Changing a nanobody against a bacterial AMMECR1 domain-containing protein

The target is a bacterial AMMECR1 domain-containing protein: MKNNKITKLARQAIVKYISQGEQLKVNLAELPEILHKSAGVFVTIKKANKLRGCMGTFKPVQENAAEEIVSNAITAAENDPRFPALEKEELSEITVSVDLLSAAELVTEQAELDPGKYGVLVKGGHQSGLLLPDLSGINSVEEQLKVAKRKAGLTEEAVVEIYRFTVQRFSEDE

The starting nanobody, numbered sequentially along its chain: QVQLVETGGGLVQPGGSLRLSCTASWKISEDGFVTWYRQAPGKQRELVAVITMGNGMTKYTDSVRGRFTISRDNTKNMVYLQMNSLKPEDTAVYYCNVNMGISWGQGTQVTVSS

This is the structural model for those sequences.
């Protein structure tokens, strides 16, 4: 039931925006406590088991996670530049998931990493790149760090600070 | 350390134009996204436009489509937001953001006032 409230919020935000061009207003009193605090949020939309949109904010900018979900759900549906804006006719064909991110913590040993369990943020000077956990095709710590460094615009040999984080994933597919 | 700097804000009459710049102190990866957000007083921060650094694909929120243009210059490590036909509703602090909220700028004020 609690998983349904989080993905339900994301879906309601998408539906309201597509139908009315308006942002859904959040009522925190009706939402789980986990959403009352600020957190990074990614919203993923799939259609026929393929990515249809995914957008998010690692460092949150809204007052709480509920507002972050609403904003990022709309962005994932409308403003992911890899895809056309979501159409009303697609709403019955999609699944929505929400990742709530933990605070990132500095890693001092690679044994603290696990691409199935932890996402990573790498920092080399001002350059940063992140990779969410449990991604298809990312099967080793070496692969995870290589991709995160590439996203940061760094070489594989770059010396970086590494941070790990977890996600709480809520999916309509459950 | 200053990672991203927005410039180009100011006071402008309705119907006027401004060009905002987002400058990173590092080379932004071709796999990266750069996004402009804005926040008016008492309102939530909202997405304005996004561009992929690699292939230049763009998206715009409905309220600015046709009036604003996001563009990039990878050689100068800059992203621009050309804002035309400005309206009072566009009054906000404008922020640039790299890699989905990993790096944020400090913002630049745009005020559209008759």
């Amino acid at each position: 039931m609690k998983n349904n409230k989080i993905t339900k919020l994301a879906r309601q935000a998408i539906v309201k925006y597509i139908s009315q061009g308006e942002q859904l207003k959040v009522n925190l009193a009706e939402l789980p406590e986990i959403l009352h605090k600020s957190a990074g949020v990614f919203v993923t939309i799939k259609k026929a088991n393929k990515l249809r949109g995914c957008m998010g904010t690692f460092k949150p900018v809204q007052e709480n996670a509920a507002e972050e979900i609403v904003s990022n759900a709309i962005t994932a549906a409308e403003n992911d530049p890899r895809f056309p804006a979501l159409e009303k006719e697609e709403l019955s064909e999609i699944t929505v998931s929400v990742d709530l991110l933990s605070a990132a913590e500095l890693v001092t040993e690679q044994a603290e990493l696990d691409p199935g369990k932890y996402g990573v943020l790498v920092k080399g000077g001002h350059q940063s790149g992140l990779l969410l956990p449990d991604l298809s095709g990312i099967n080793s710590v070496e692969e995870q760090l290589k991709v995160a460094k590439r996203k940061a615009g760094l070489t594989e040999e770059a010396v970086v600070e590494i941070y790990r984080f977890t996600v709480q994933r809520f999916s309509e597919d459950e | 350390q200053v990672q991203l700097v927005e410039t180009g804000g100011g006071l402008v009459q309705p119907g006027g134009s401004l060009r905002l710049s987002c400058t990173a102190s590092w080379k932004i990866s071709e796999d990266g996204f750069v996004t402009w957000y804005r926040q008016a007083p008492g309102k939530q921060r909202e997405l304005v436009a996004v561009i992929t650094m690699g292939n230049g694909m763009t998206k715009y929120t409905d309220s600015v489509r046709g009036r604003f243009t996001i563009s990039r210059d990878n050689t100068k490590n800059m992203v621009y937001l050309q804002m035309n036909s400005l309206k009072p509703e566009d009054t906000a602090v404008y922020y640039c953001n790299v890699n989905m909220g990993i790096s944020w700028g400090q913002g630049t004020q745009v005020t559209v006032s008759s």

All structures and binding changes here are computational predictions, not experimental observations.

Q: What happens if we change the binder's methionine 100, in CDR3, to glycine?

A: This is expected to reduce affinity sharply. In the parent, Met100 lies against the target's Phe42 and Met55, and its backbone hydrogen-bonds to that of target Phe58. The mutant cannot be placed reliably on the target. Glycine removes the hydrophobic side chain and loosens the backbone, and either effect could matter. The starting design remains the parent.

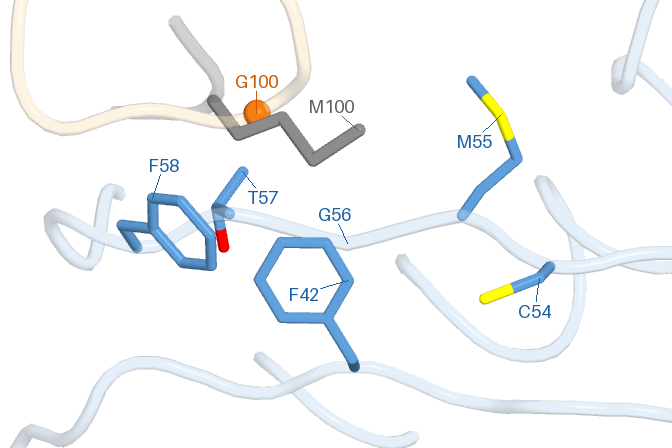
Methionine 100 to glycine near target Phe42, Met55 and Phe58, with the old side chain gray, the new residue orange and the target blue. Each close-up shows one of several predicted models, with close polar atoms joined by dashes; only those that persist from model to model count as bonds in the text.

Q: What about changing aspartate 31 in CDR1 to tyrosine, together with isoleucine 102 in CDR3 to lysine?

A: The mutant is expected to be a much weaker binder, and its position on the target is uncertain. The parent's Asp31 forms a salt bridge with target Arg150, which neutral tyrosine cannot replace. Its Ile102 rests on target Phe58, Leu121, Gly129 and Leu130, an oily patch that probably suits a charged lysine poorly. Either change could be responsible, and neither is kept.

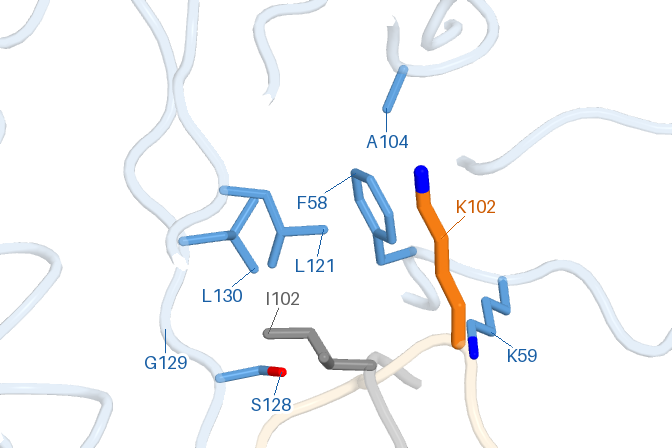
Isoleucine 102 to lysine near target Phe58, Leu121 and Leu130, with the mutant laid onto the parent's pose.

Q: How does threonine 52 to serine, in CDR2, fare?

A: It is predicted to diminish binding. The binder's Thr52 sits against target Pro81, whereas serine, a methyl group smaller, only grazes it. That methyl probably supplies useful nonpolar contact with the proline ring. Farther away, the binder's Gln1 stops resting on target His126. Threonine stays.

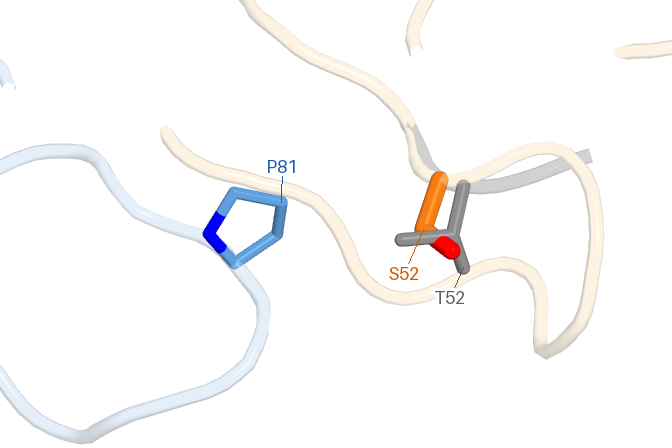
Threonine 52 to serine beside target Pro81.

Q: Suppose we change isoleucine 102 to valine on its own?

A: This is expected to enhance affinity. Valine keeps the contact with target Phe58 and the backbone hydrogen bond to target Lys59, but in this structure it gives up Leu121, Gly129 and Leu130. The binder's Gln1 again loses its packing with target His126. These losses do not explain the gain, although a smaller branched, hydrophobic side chain may settle more easily here. This mutant becomes the parent.

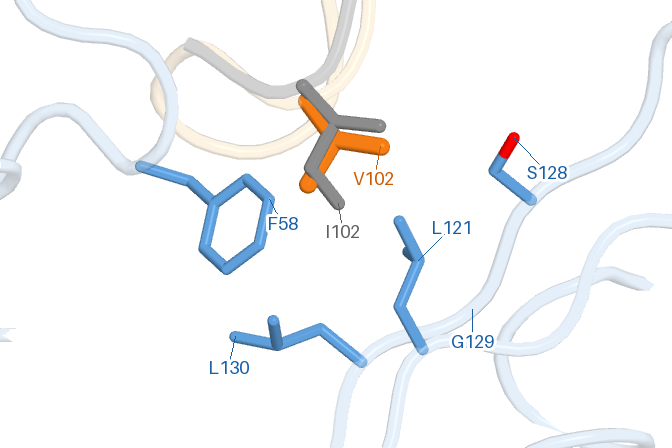
Isoleucine 102 to valine near target Phe58, Leu121 and Leu130.

Q: What follows from phenylalanine 33 to tryptophan in CDR1, combined with threonine 58 to isoleucine in CDR2?

A: Together they are predicted to boost binding. Trp33 meets the same target residues as phenylalanine did, Met55, Pro81 and Arg82, and its larger ring may cover them better. The binder's Ile58, like the threonine before it, hardly reaches Pro81, but neighbouring Met57 now leans on target Arg82. Meanwhile the binder's Gln44 loses a hydrogen bond to target Glu67, and its Asp62 comes near the similarly charged target Glu78. The credit cannot be divided between the changes. Both join Val102 in the new parent.

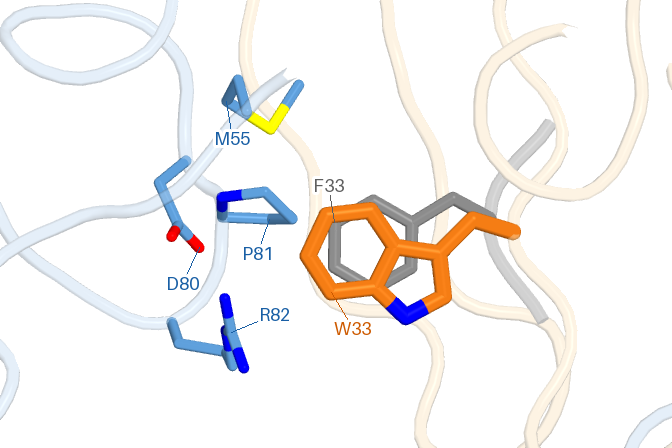
Phenylalanine 33 to tryptophan beside target Met55, Pro81 and Arg82.

Q: What if we change tryptophan 33 back to phenylalanine, and asparagine 99 in CDR3 to glutamate?

A: A far weaker binder is expected. Phe33 keeps the tryptophan's partners. Asn99 only brushes target Ser128 and Lys151 in this parent, and Glu99 likewise skims Gly129, Leu130 and Lys151 without forming a salt bridge. The binder's Gln44 gains hydrogen bonds to target Gln23 and Glu67, but Ser29 and Asp31 let go of target Arg150, and Leu47 leaves target Thr75. Since earlier parents carried Phe33, glutamate is a plausible suspect, though it is not tested alone. The parent stands.

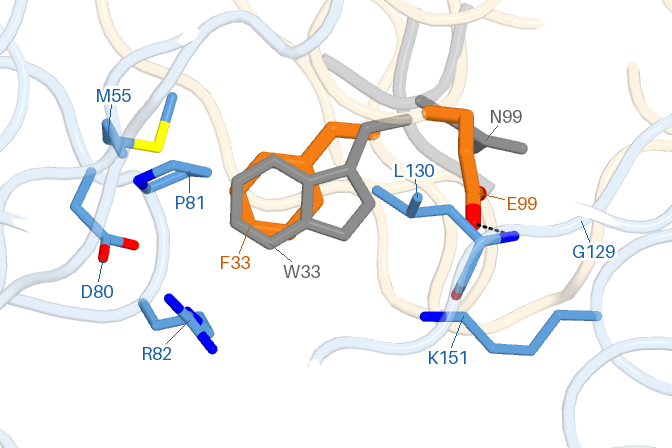
Tryptophan 33 to phenylalanine and asparagine 99 to glutamate, with target Met55, Pro81, Arg82, Leu130 and Lys151.

Q: How about serine 29 to phenylalanine in CDR1, with glycine 101 to alanine in CDR3?

A: The pair is predicted to diminish binding greatly, and no dependable binding arrangement emerges. The parent's Ser29 hydrogen-bonds to the backbone of target Arg150, which a phenyl ring cannot do. Gly101 pairs backbone to backbone with target Lys59, where even an added methyl might crowd the chains or disfavor the loop's shape. Either explanation is possible, and both changes are dropped.

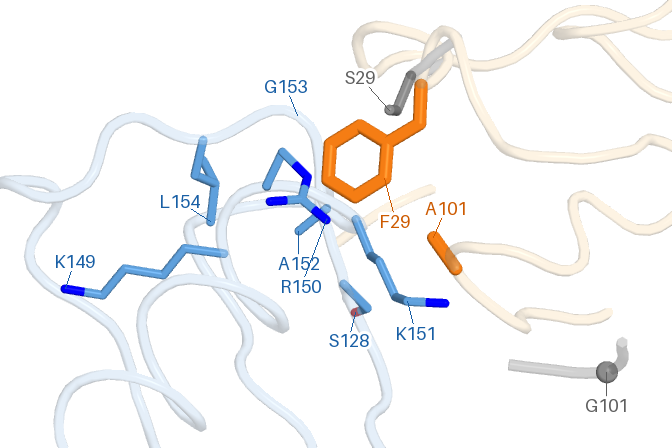
Serine 29 to phenylalanine and glycine 101 to alanine, laid onto the parent's pose near target Ser128, Arg150 and Lys151.

Q: What does changing the binder's lysine 59, in CDR2, to asparagine do?

A: Affinity is expected to stay about the same. Asparagine retains the contacts with target Asn79 and Pro81 and the hydrogen bond to the Asp80 backbone, but loses the one to the Phe83 backbone. Elsewhere, the binder's Thr52 slips off Pro81, while its Gln44 hydrogen-bonds to target Gln23 and Glu67. A positive charge therefore seems unnecessary here. With no clear gain, the parent keeps lysine.

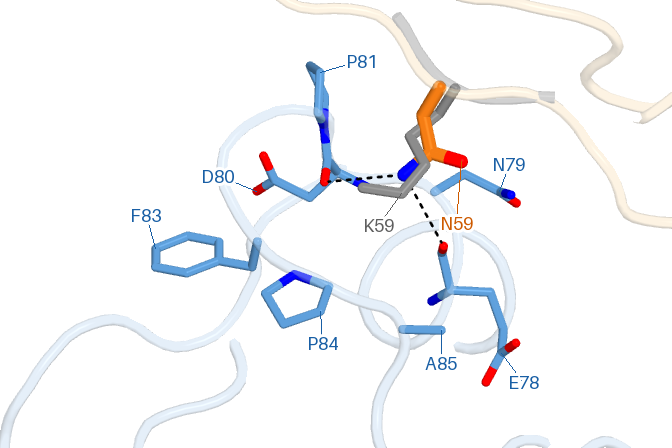
Binder lysine 59 to asparagine near target Asn79, Asp80, Pro81 and Phe83.

Q: Now take aspartate 31 to glutamine and methionine 100 to valine. What is the prediction?

A: Affinity is expected to fall steeply, and the mutant has no well-defined place on the target. Glutamine is polar but lacks the charge for a salt bridge with target Arg150. Valine is hydrophobic, but shorter and branched near the backbone, so it may not reach across target Phe42 and Met55 as methionine does. Their effects cannot be separated, and the parent is retained.

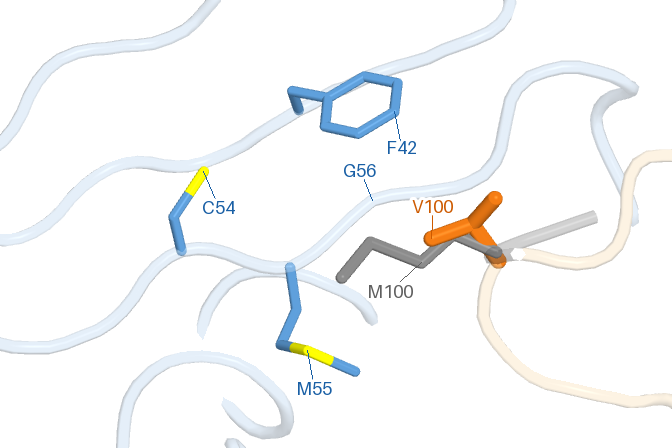
Methionine 100 to valine near target Phe42 and Met55.

Q: What comes of valine 50 to proline, in CDR2?

A: Binding is predicted to be essentially unchanged. Proline rests on target Pro81 just as valine does, suggesting that either compact nonpolar side chain serves. As in the Asn59 mutant, the binder's Thr52 loses Pro81 and its Gln44 gains hydrogen bonds to target Gln23 and Glu67. Valine stays in the parent.

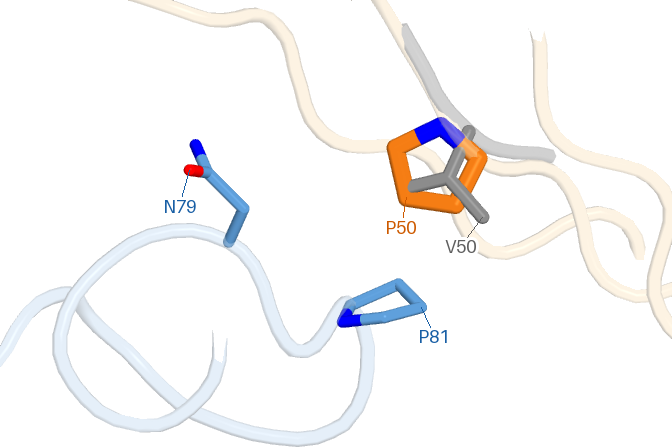
Valine 50 to proline beside target Asn79 and Pro81.

Q: Within CDR3, what if asparagine 99 goes to arginine and valine 102 to threonine?

A: This mutant is expected to bind much more weakly, with no trustworthy placement. In the current parent, Val102 touches target Phe58, Leu121, Ser128 and Leu130. Threonine has a similar shape but would bring a hydroxyl to that largely hydrophobic surface. Arg99 would add bulk and positive charge near target Lys151. Either could be the cause, so neither change is carried forward.

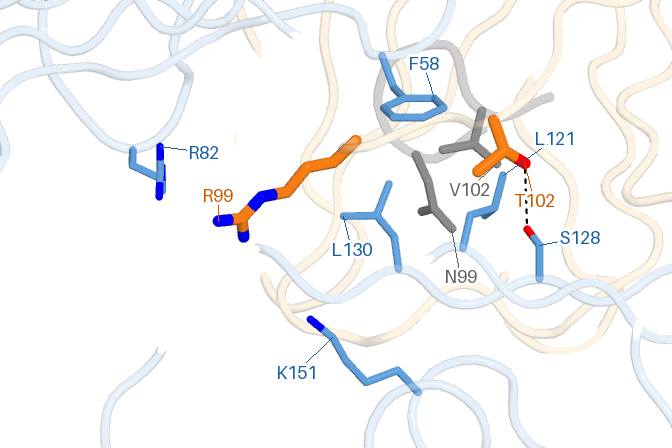
Valine 102 to threonine and asparagine 99 to arginine, with target Phe58, Leu121, Leu130 and Lys151.

Q: And tryptophan 33 to asparagine, alongside the binder's methionine 57 to valine in CDR2?

A: These changes are expected to reduce affinity substantially. Where tryptophan covered target Met55, Pro81 and Arg82, the small, polar asparagine makes no lasting contact. Val57 still reaches Pro81 but loses Arg82, and the binder's Lys59 now rests against target Asp80 without hydrogen-bonding to its backbone. Both changes uncover the same patch, which probably accounts for the result. The parent is unchanged.

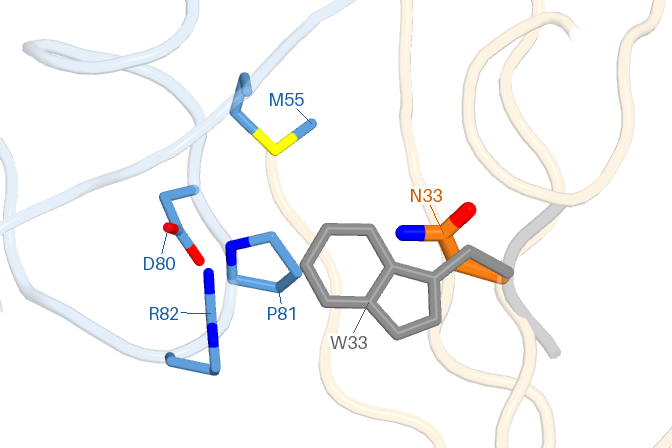
Tryptophan 33 to asparagine near target Met55, Pro81 and Arg82.

Q: What do we get from tryptophan 33 to methionine, with asparagine 99 to leucine?

A: Binding is predicted to diminish markedly. Met33 keeps the tryptophan's partners, Leu99 gains contact with target Phe42 and Met55, and the binder's Val50 also reaches Met55. However, CDR1 loses its hold elsewhere: Trp26 leaves target His126, and Ser29 and Asp31 release target Arg150. The Glu99 mutant also lost Arg150, so Asn99 may help position CDR1, but residue 33 changed in both cases. We keep the parent.

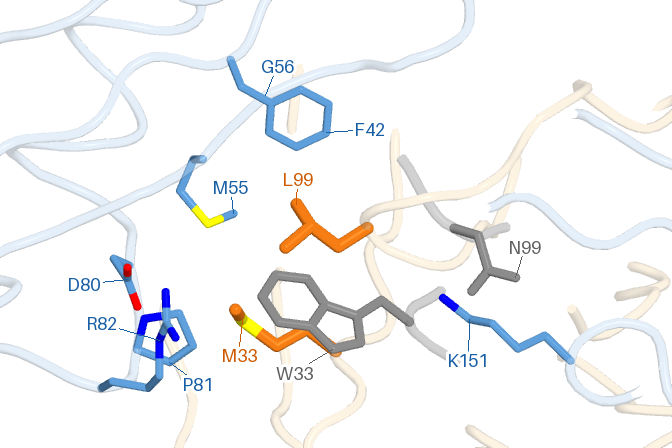
Tryptophan 33 to methionine and asparagine 99 to leucine, with target Phe42, Met55, Pro81 and Arg82.

Q: How does tryptophan 33 to tyrosine fare when paired with methionine 100 to glycine?

A: The mutant is expected to be a far weaker binder, and its docking is unresolved. Tyrosine preserves an aromatic ring, but glycine removes the side chain that covered target Phe42 and Met55. Gly100 alone had a similar predicted effect on the starting design, so it could suffice here, and we learn little about Tyr33. Neither change is adopted.

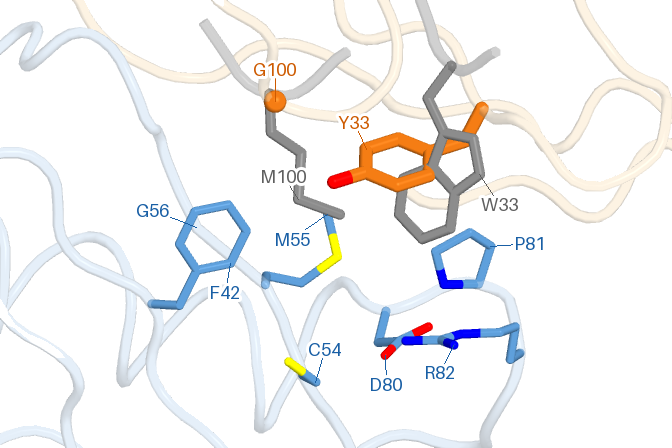
Methionine 100 to glycine and tryptophan 33 to tyrosine, with target Phe42, Met55, Pro81 and Arg82.

Q: What about methionine 100 to alanine, by itself?

A: This is expected to reduce affinity severely. Alanine keeps the backbone hydrogen bond to target Phe58 and still touches Phe42, but no longer reaches Met55. The binder also loses hydrogen bonds from its Gly101 to target Lys59 and from its own Lys59 to target Asp80, and its Leu47 leaves target Thr75. Alanine lacks glycine's unusual flexibility, so the missing long side chain is the likely common problem. Met100 stays.

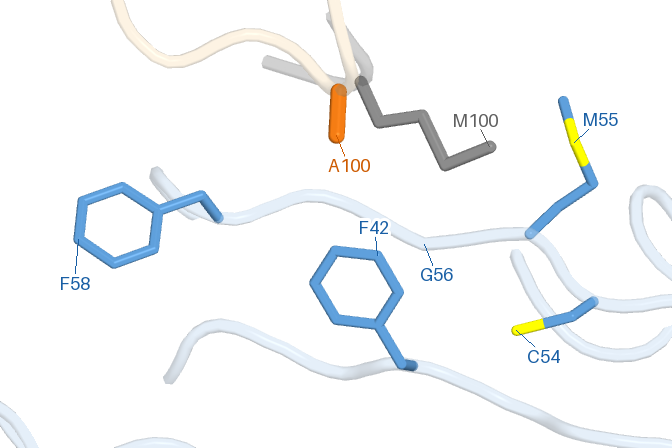
Methionine 100 to alanine near target Phe42, Met55 and Phe58.

The best design overall carries isoleucine 102 to valine, phenylalanine 33 to tryptophan and threonine 58 to isoleucine. It is expected to be a stronger binder than the starting design, and its interface is predicted with confidence.

Its sequence is: QVQLVETGGGLVQPGGSLRLSCTASWKISEDGWVTWYRQAPGKQRELVAVITMGNGMIKYTDSVRGRFTISRDNTKNMVYLQMNSLKPEDTAVYYCNVNMGVSWGQGTQVTVSS

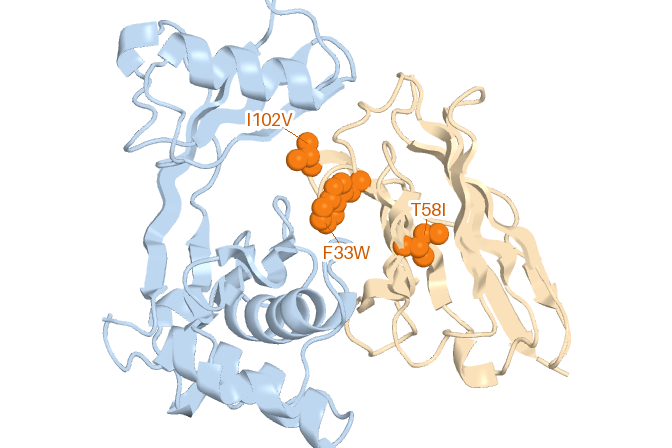
The whole final complex, with the target pale blue, the binder pale orange and the side chains that differ from the start as orange spheres.

What does this target want from a binder? In CDR3, the predictions favor a long hydrophobic methionine at 100 over target Phe42 and Met55, and a compact hydrophobic valine at 102 against target Phe58. These residues and Gly101 also make backbone hydrogen bonds to target Phe58 and Lys59.

Around target Pro81 and Arg82, they favor a large aromatic residue at binder position 33, with Trp33 and Ile58 supported as a pair, plus Thr52 and Met57. Binder position 50 accepts valine or proline, and 59 accepts lysine or asparagine. At target Arg150, they favor keeping the hydrogen-bonding Ser29 and acidic Asp31. The binder's framework residues Arg45, Leu47, Tyr60 and Trp104 also carry the interface, but are never varied.

The clearest things to avoid are shortening Met100 and trimming Thr52 to serine. On evidence from combined changes only, the predictions also disfavor polar or charged side chains at 102, a small polar one at 33, replacing Gly101 or Asn99, and giving up the contacts with target Arg150.